Nanobody design against a DUF192 protein

The target was a DUF192 domain-containing protein from Elusimicrobiota, possibly just one domain of it, and the binder was a nanobody of 122 residues. All structures here were modeled, and every effect on binding is a prediction, not a measurement.

Target sequence: MKCTLKRTGEVLAKEVEIANTYFTRLKGLMFRRGLEPGKGLLLDPCPQIHTCFMRFNIDAVFFNKDGLVLYVAEQMKPWRFGRFVRGSRYTLELPGGTLAGRVKKGDEVLLS

Starting nanobody: QVQLQESGGGLVQAGGSLRLSCAASGSISRIDAMGWYRQAPGKEREFVATIESDGSTNYADSVKGRFTISRDNAKNTVYLQMNSLKPEDTAVYYCAVFTLRYGPHLILDVYWGQGTQVTVSS

In silico complex, binder last:
Amino acid sequence: MKCTLKRTGEVLAKEVEIANTYFTRLKGLMFRRGLEPGKGLLLDPCPQIHTCFMRFNIDAVFFNKDGLVLYVAEQMKPWRFGRFVRGSRYTLELPGGTLAGRVKKGDEVLLS
Amino acid sequence: QVQLQESGGGLVQAGGSLRLSCAASGSISRIDAMGWYRQAPGKEREFVATIESDGSTNYADSVKGRFTISRDNAKNTVYLQMNSLKPEDTAVYYCAVFTLRYGPHLILDVYWGQGTQVTVSS
């Protein structure tokens, strides 16, 4: 599965892993040494994240069931607690620096 | 439940040092990490340092090279040695204890101390 920015057609992640169980959502990217360029982790459902026990920075895109971006956190460092994002259904986690300002609240993403 | 007892805060001149301690007691099956966060007036609580059970450490960029986290596993106690203190380090410092519970589900519990005031005067 991939994720694209609808406005530009840019691919945010070529290979998206899905975390849709209680265990996989909570574990997320904990203890991993990194996430390969072009890969992402989709947390479903996920209105809030943390980075405890993580080993690298991430970018995170929060969006609703229709693909509308509600919040973007770039270069989130380990050992941090994120905000609750009201209305968010999904969070896409990407390697830190992947977004580089390309995605903003109000943009739309497509999972395909 | 888990009880955290913090000590070592106080008033110090810029360039000085302080050592914070936090002892964890109570119903703790295991401690996977211990750490320190701080909150200055009008600001959000921010990460300072962590130490995991295997000795791995992580520091906020603002304190790296000046602060050292350590732990005594036998006493379930974490320490923060704070050197070369600056006025910007003024905050309430909170001890945190992280436990991971394994089973059919992974659960992260975070326990917080009451906080200890650190004030660095110019």

Residues are numbered sequentially along each chain, not by an antibody convention. In the starting design, the nanobody surrounded the target's loop residues F53 and W79. Its A33, E52 and F98 touched both rings, while F47, T50 and N58 added to the surface around W79. Framework residues Y37 and W112 joined V110 against target F81. Two salt bridges linked binder E52 to target R55 and binder D61 to target K77. In CDR3, L100 lay against target M30, F31 and F53, L108 against H50 and C52, and H105 and L106 against a helical patch comprising Y22, F23, L26 and K27.

Every replacement below was made in the binder, and each variant was built from and compared with the best design so far.

1. With F98→Y and L108→Y in CDR3, predicted binding was weaker. F98 had rested on target C52, F53 and W79, and L108 on H50 and C52. The variant could not be placed reliably on the target, so its contacts are unknown. An added hydroxyl at 98 or a large ring at 108 may have fitted poorly, and the starting design was kept.

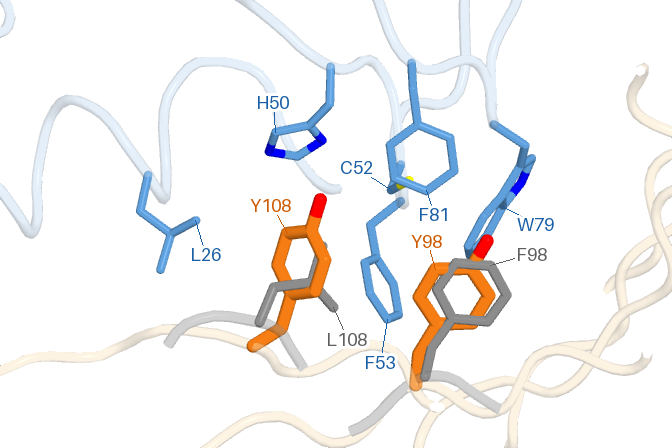
F98→Y and L108→Y are shown near target H50, C52, F53 and W79, with old side chains in gray, new ones in orange and target residues in blue. Dashes in these pictures mark polar contacts in a single prediction; the text counts only contacts that most of the models share.

2. The variant carrying S56→R in CDR2 and L106→N in CDR3 was predicted to bind better. S56 had made no lasting contact, whereas R56 lay against target R55 despite their shared positive charge. N106 gave up the leucine's contacts with target F23, L26 and K27. Elsewhere, binder F98 reached target F81, and binder T50 lost its hydrogen bond to W79. Arginines can stack their flat ends, which may have helped, but the contacts do not clearly explain the gain. Both replacements were carried forward.

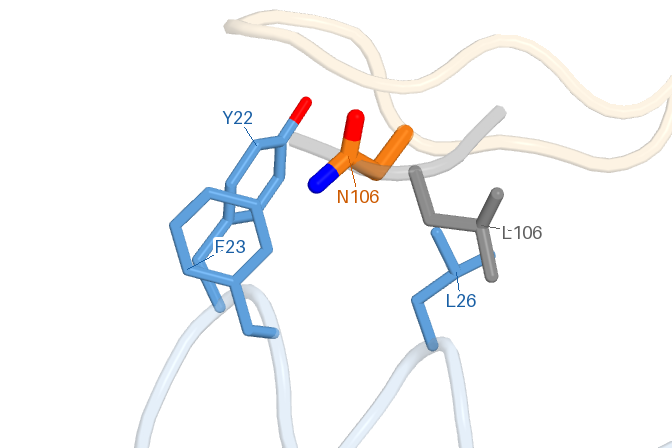
L106→N is shown near target Y22, F23 and L26, with the old binder laid onto the new pose.

3. N58→S in CDR2 left predicted binding about the same. The asparagine had leaned on target W79; the serine hydrogen-bonded to it, and binder T50 regained its own bond to that residue. New hydrogen bonds often just replace bonds to water, which may be why these brought no clear benefit. N58 stayed.

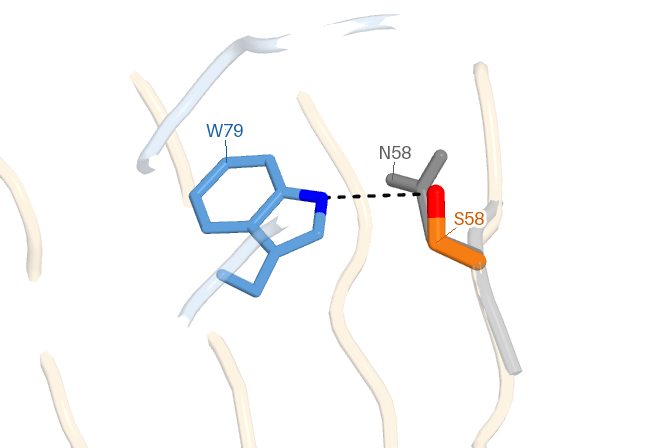
N58→S is shown beside target W79.

4. For F98→R with L100→I, the predicted effect was strongly negative. F98 had touched target C52, F53, W79 and F81, and L100 had touched M30 and F53. No trustworthy pose emerged for the variant. Burying a charge among aromatic rings is a plausible cause, although the altered branching at 100 could also have contributed. Neither replacement was kept.

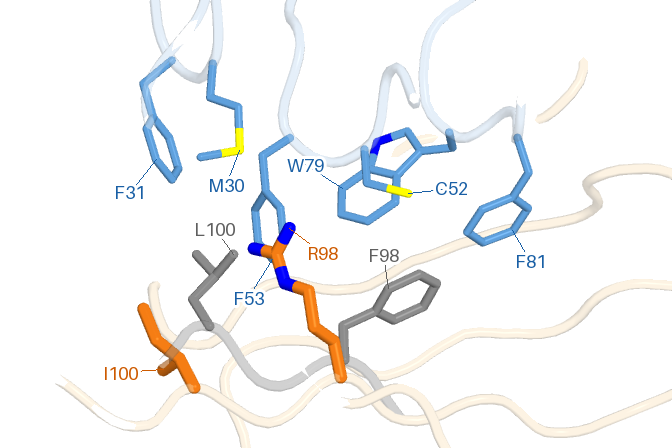
F98→R and L100→I are shown near target M30, C52, F53, W79 and F81, with the variant laid onto the earlier pose.

5. E52→W and N58→K, both in CDR2, came out far behind in the prediction. E52 had paired with target R55 and touched F53 and W79, while N58 also lay on W79. The variant's position on the target was uncertain. Tryptophan cannot form the salt bridge, and lysine added positive charge facing an already basic site, so either could have been responsible. The pair was dropped.

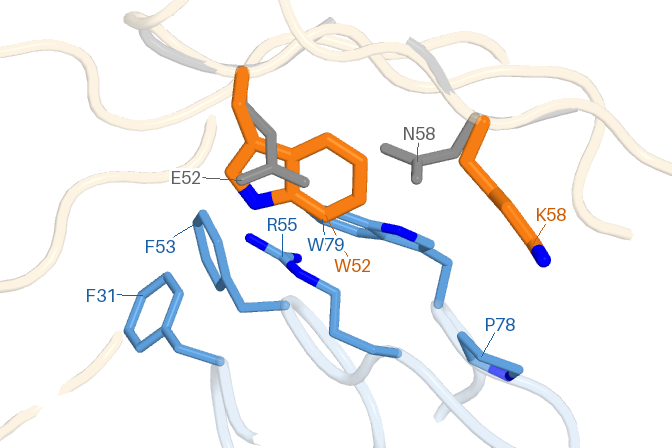
E52→W and N58→K are shown near target F53, R55 and W79, with the variant laid onto the earlier pose.

6. P104→F in CDR3 made little difference to predicted binding. The proline's backbone had hydrogen-bonded to target Y22, which the phenylalanine only grazed. Neither that bond nor an extra ring seemed to matter much at this edge of the interface, and the replacement was not adopted.

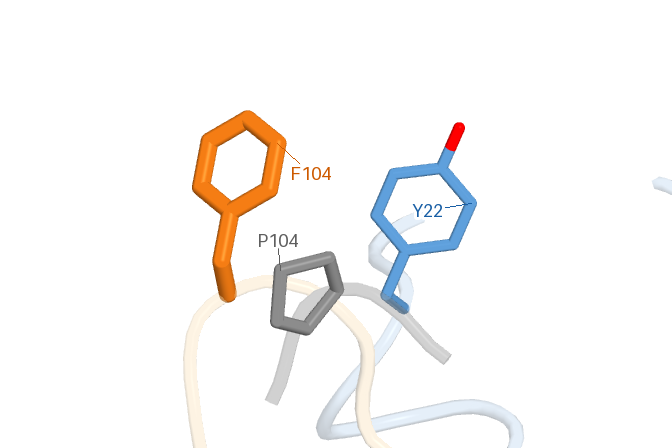
P104→F is shown beside target Y22.

7. Predicted binding was stronger with Y102→F, P104→E and I107→T in CDR3. Y102 had touched target L26, and F102 reached both F23 and L26. E104 lost the backbone hydrogen bond to Y22, while position 107 only brushed L26 before and after. Removing the hydroxyl may have let the ring settle onto the nonpolar helix face, though its share of the gain was not isolated. All three entered the best design so far.

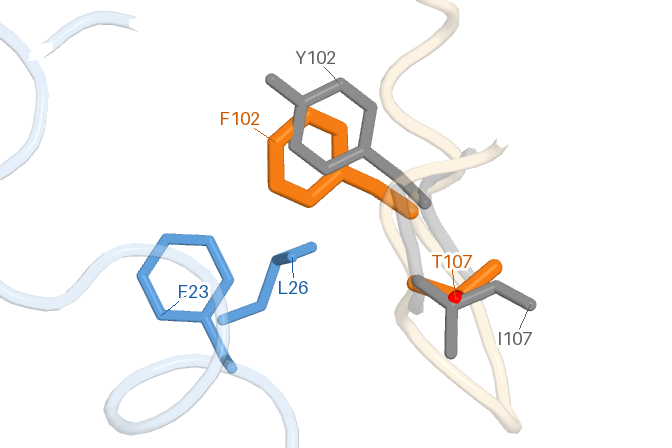
Y102→F and I107→T are shown near target F23 and L26.

8. The combination of D32→N in CDR1, R56→S and N106→L was computed to be highly unfavorable. Position 32 stayed on target F53, but S56 lost the contact with R55. N106, which by now touched target Y22 and L26, gave way to a leucine on F23, L26 and K27, and binder F102 lost its hold on F23 and L26. The leucine may have competed with F102 for the same patch, although the other two replacements could also have mattered. None was retained.

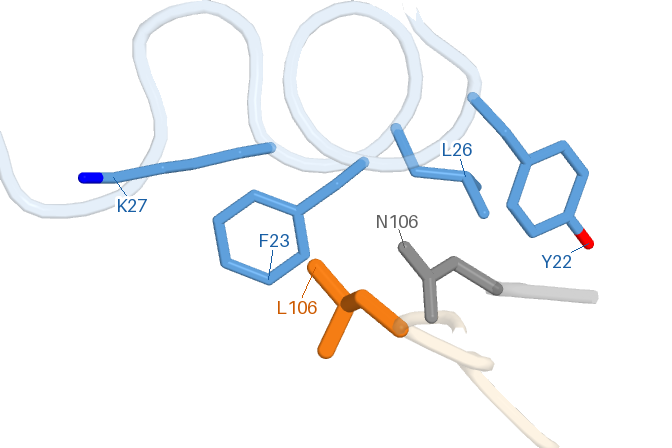
N106→L is shown near target Y22, F23, L26 and K27.

9. On its own, A33→F in CDR1 was predicted to bind much worse. The alanine had sat against target F53 and W79, and with phenylalanine no dependable pose was found. The likely reason is that a space suited to a methyl group could not hold a ring. A33 remained.

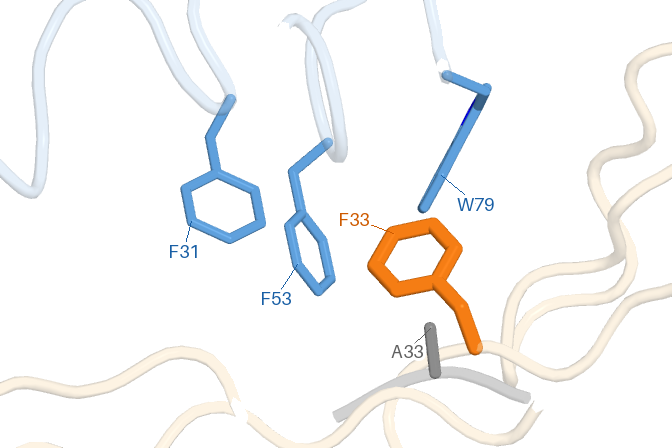
A33→F is shown near target F31, F53 and W79.

10. S53→W and R56→D in CDR2 had a negative predicted effect. Binder position 53 made no persistent contact as either residue. R56 had lain against target R55, but the shorter aspartate scarcely reached it and formed no salt bridge. An opposite charge presumably helps little unless it is well placed, though the tryptophan may have had its own cost. Both were discarded.

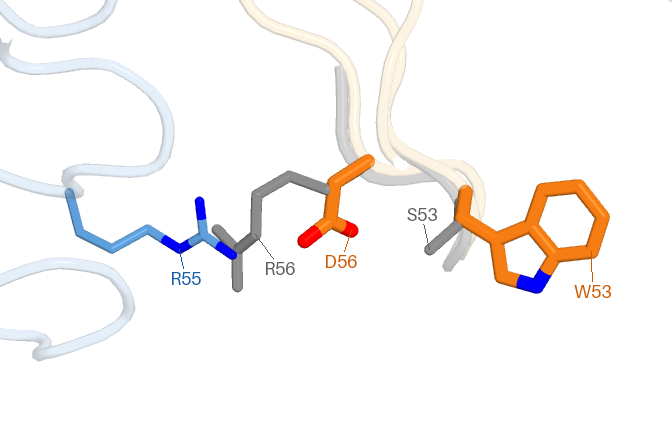
R56→D and S53→W are shown with target R55.

11. With N58→M and L100→R, the variant came out behind in the prediction. M58 kept the contact with target W79 and added P78. L100 had covered target M30, F31 and F53, whereas R100 touched only F31. Binder L108 picked up F53, and N106 lost Y22. A charged side chain probably suited the nonpolar patch less well than leucine, and the variant was set aside.

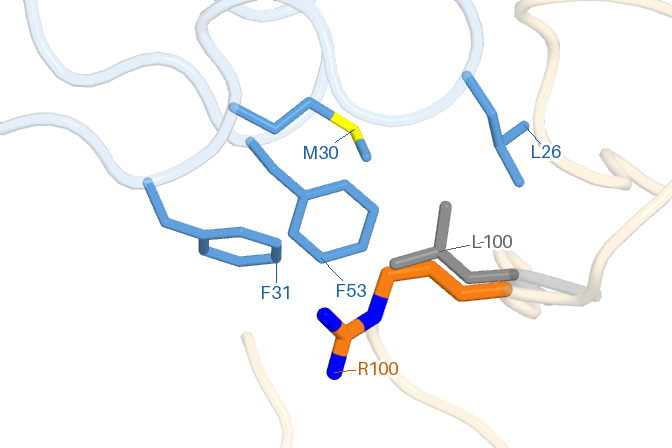
L100→R is shown near target M30, F31 and F53.

12. Predicted binding was much weaker with T50→S in CDR2 and L100→E. S50 still lay on target W79 and also hydrogen-bonded to it, but E100 held none of the leucine's contacts with M30, F31 and F53. Binder L108 reached F53, while N106 lost L26. The contacts point to the carboxylate on a hydrophobic surface as the likelier problem, without proving it. Neither replacement was carried forward.

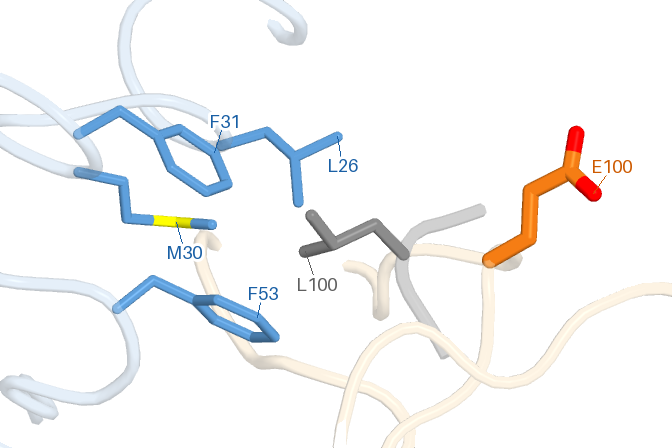
L100→E is shown near target M30, F31 and F53.

13. The single replacement L108→V was computed to be unfavorable. Leucine had touched target H50 and C52; valine kept H50 but exchanged C52 for F53, and binder N106 lost Y22. Since both side chains are nonpolar, the result suggests that leucine's length and shape mattered. L108 was kept.

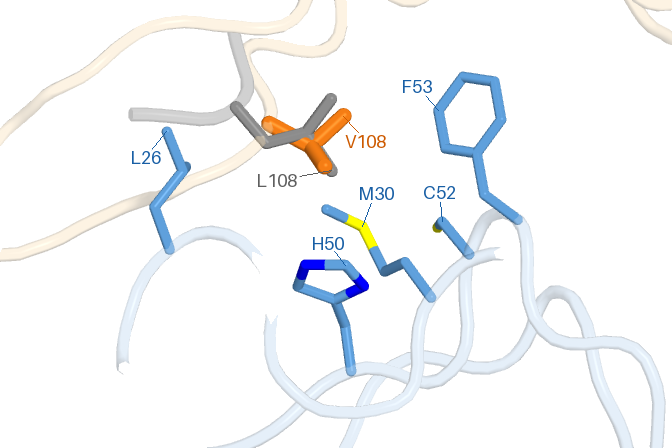
L108→V is shown near target H50, C52 and F53.

14. L100→R together with F102→M was predicted to bind worse. As in variant 11, R100 kept target F31 but lost M30 and F53. M102 made no stable contact where the phenylalanine had covered F23 and L26. Two neighboring hydrophobic patches lost coverage at once, which probably explains the result. The best design so far was unchanged.

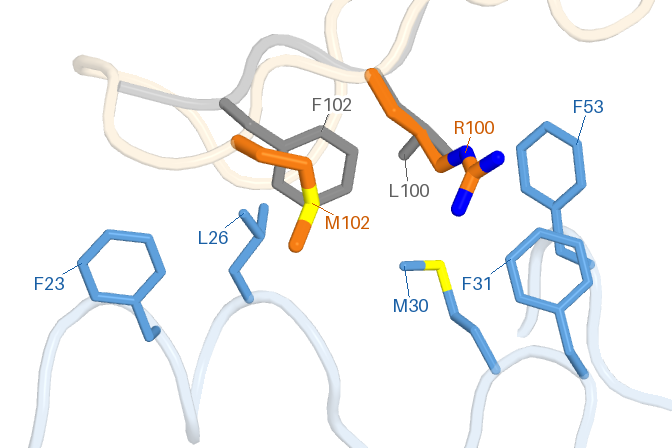
L100→R and F102→M are shown near target F23, L26, M30, F31 and F53.

15. R101→D in CDR3 came out ahead in the prediction. Both residues only skimmed target L26, but binder F102 gained a contact with F31, while N106 lost L26. The direct contacts at 101 do not explain the gain. Reversing the charge may have suited a site rich in lysine and arginine, or shifted the loop. D101 was carried forward.

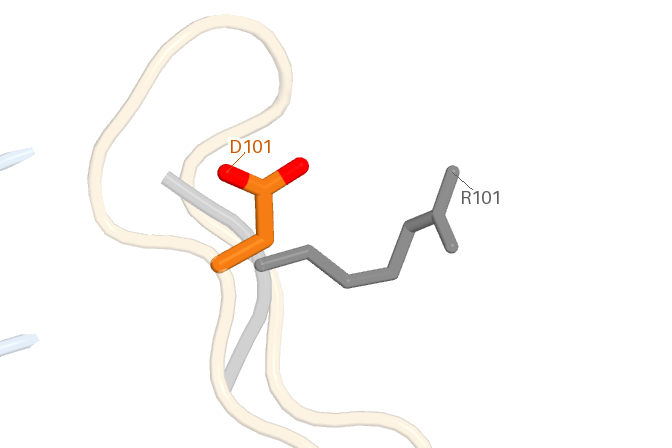
R101→D is shown with no target residue close enough to be drawn.

16. For L108→I with V110→A in CDR3, the predicted effect was large and negative. I108 kept target H50 but traded C52 for L26 and M30, and A110 lost the valine's contact with F81. Like valine in variant 13, isoleucine branches close to the backbone and no longer touched C52. That change and the gap beside F81 may both have contributed, and the pair was dropped.

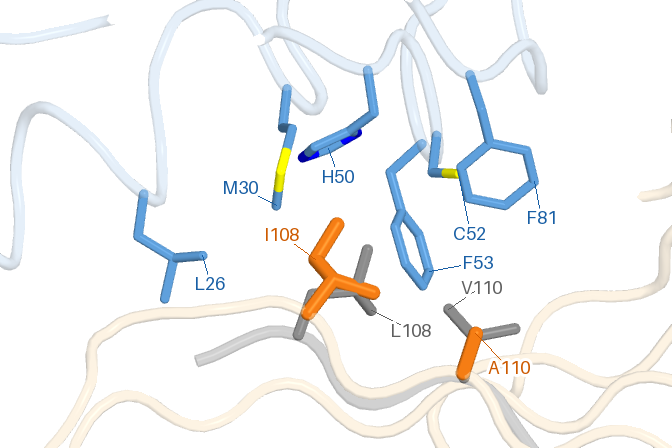
L108→I and V110→A are shown near target L26, M30, H50, C52 and F81.

The best design overall was variant 15, carrying S56→R, R101→D, Y102→F, P104→E, L106→N and I107→T. It was predicted to bind far better than the starting design, and its interface was modeled with confidence.

Final nanobody: QVQLQESGGGLVQAGGSLRLSCAASGSISRIDAMGWYRQAPGKEREFVATIESDGRTNYADSVKGRFTISRDNAKNTVYLQMNSLKPEDTAVYYCAVFTLDFGEHNTLDVYWGQGTQVTVSS

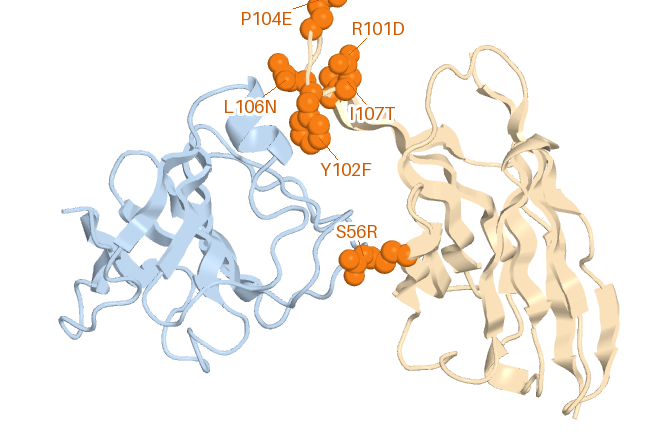
The whole final complex is shown with the target in pale blue, the binder in pale orange and the side chains that differ from the start as orange spheres.

For this target, the predictions favor a closely fitted, largely nonpolar surface around its F53, W79 and F81. On the binder, that means a small residue at 33, phenylalanine at 98 and valine at 110, supported by Y37, F47, T50 and W112. They favor leucine at 100 for target M30 and F53, and leucine at 108 for H50 and C52. On the target's helical patch, the preferred arrangement had binder F102 covering F23, L26 and K27 and reaching F31, with the smaller, polar N106 alongside.

Around this core, the predictions favor aspartate at binder position 101, and the best design kept E52 paired with target R55, D61 paired with K77, and R56 lying against R55. Positions 58 and 104 each tolerated a replacement. The predictions argue against bulk at 33, charge at 98 or 100, valine or isoleucine at 108, and giving up the salt bridge at 52. Only the preferences at 33 and 101, and leucine over valine at 108, rest on single replacements; the others are inferred from combined changes and modeled contacts.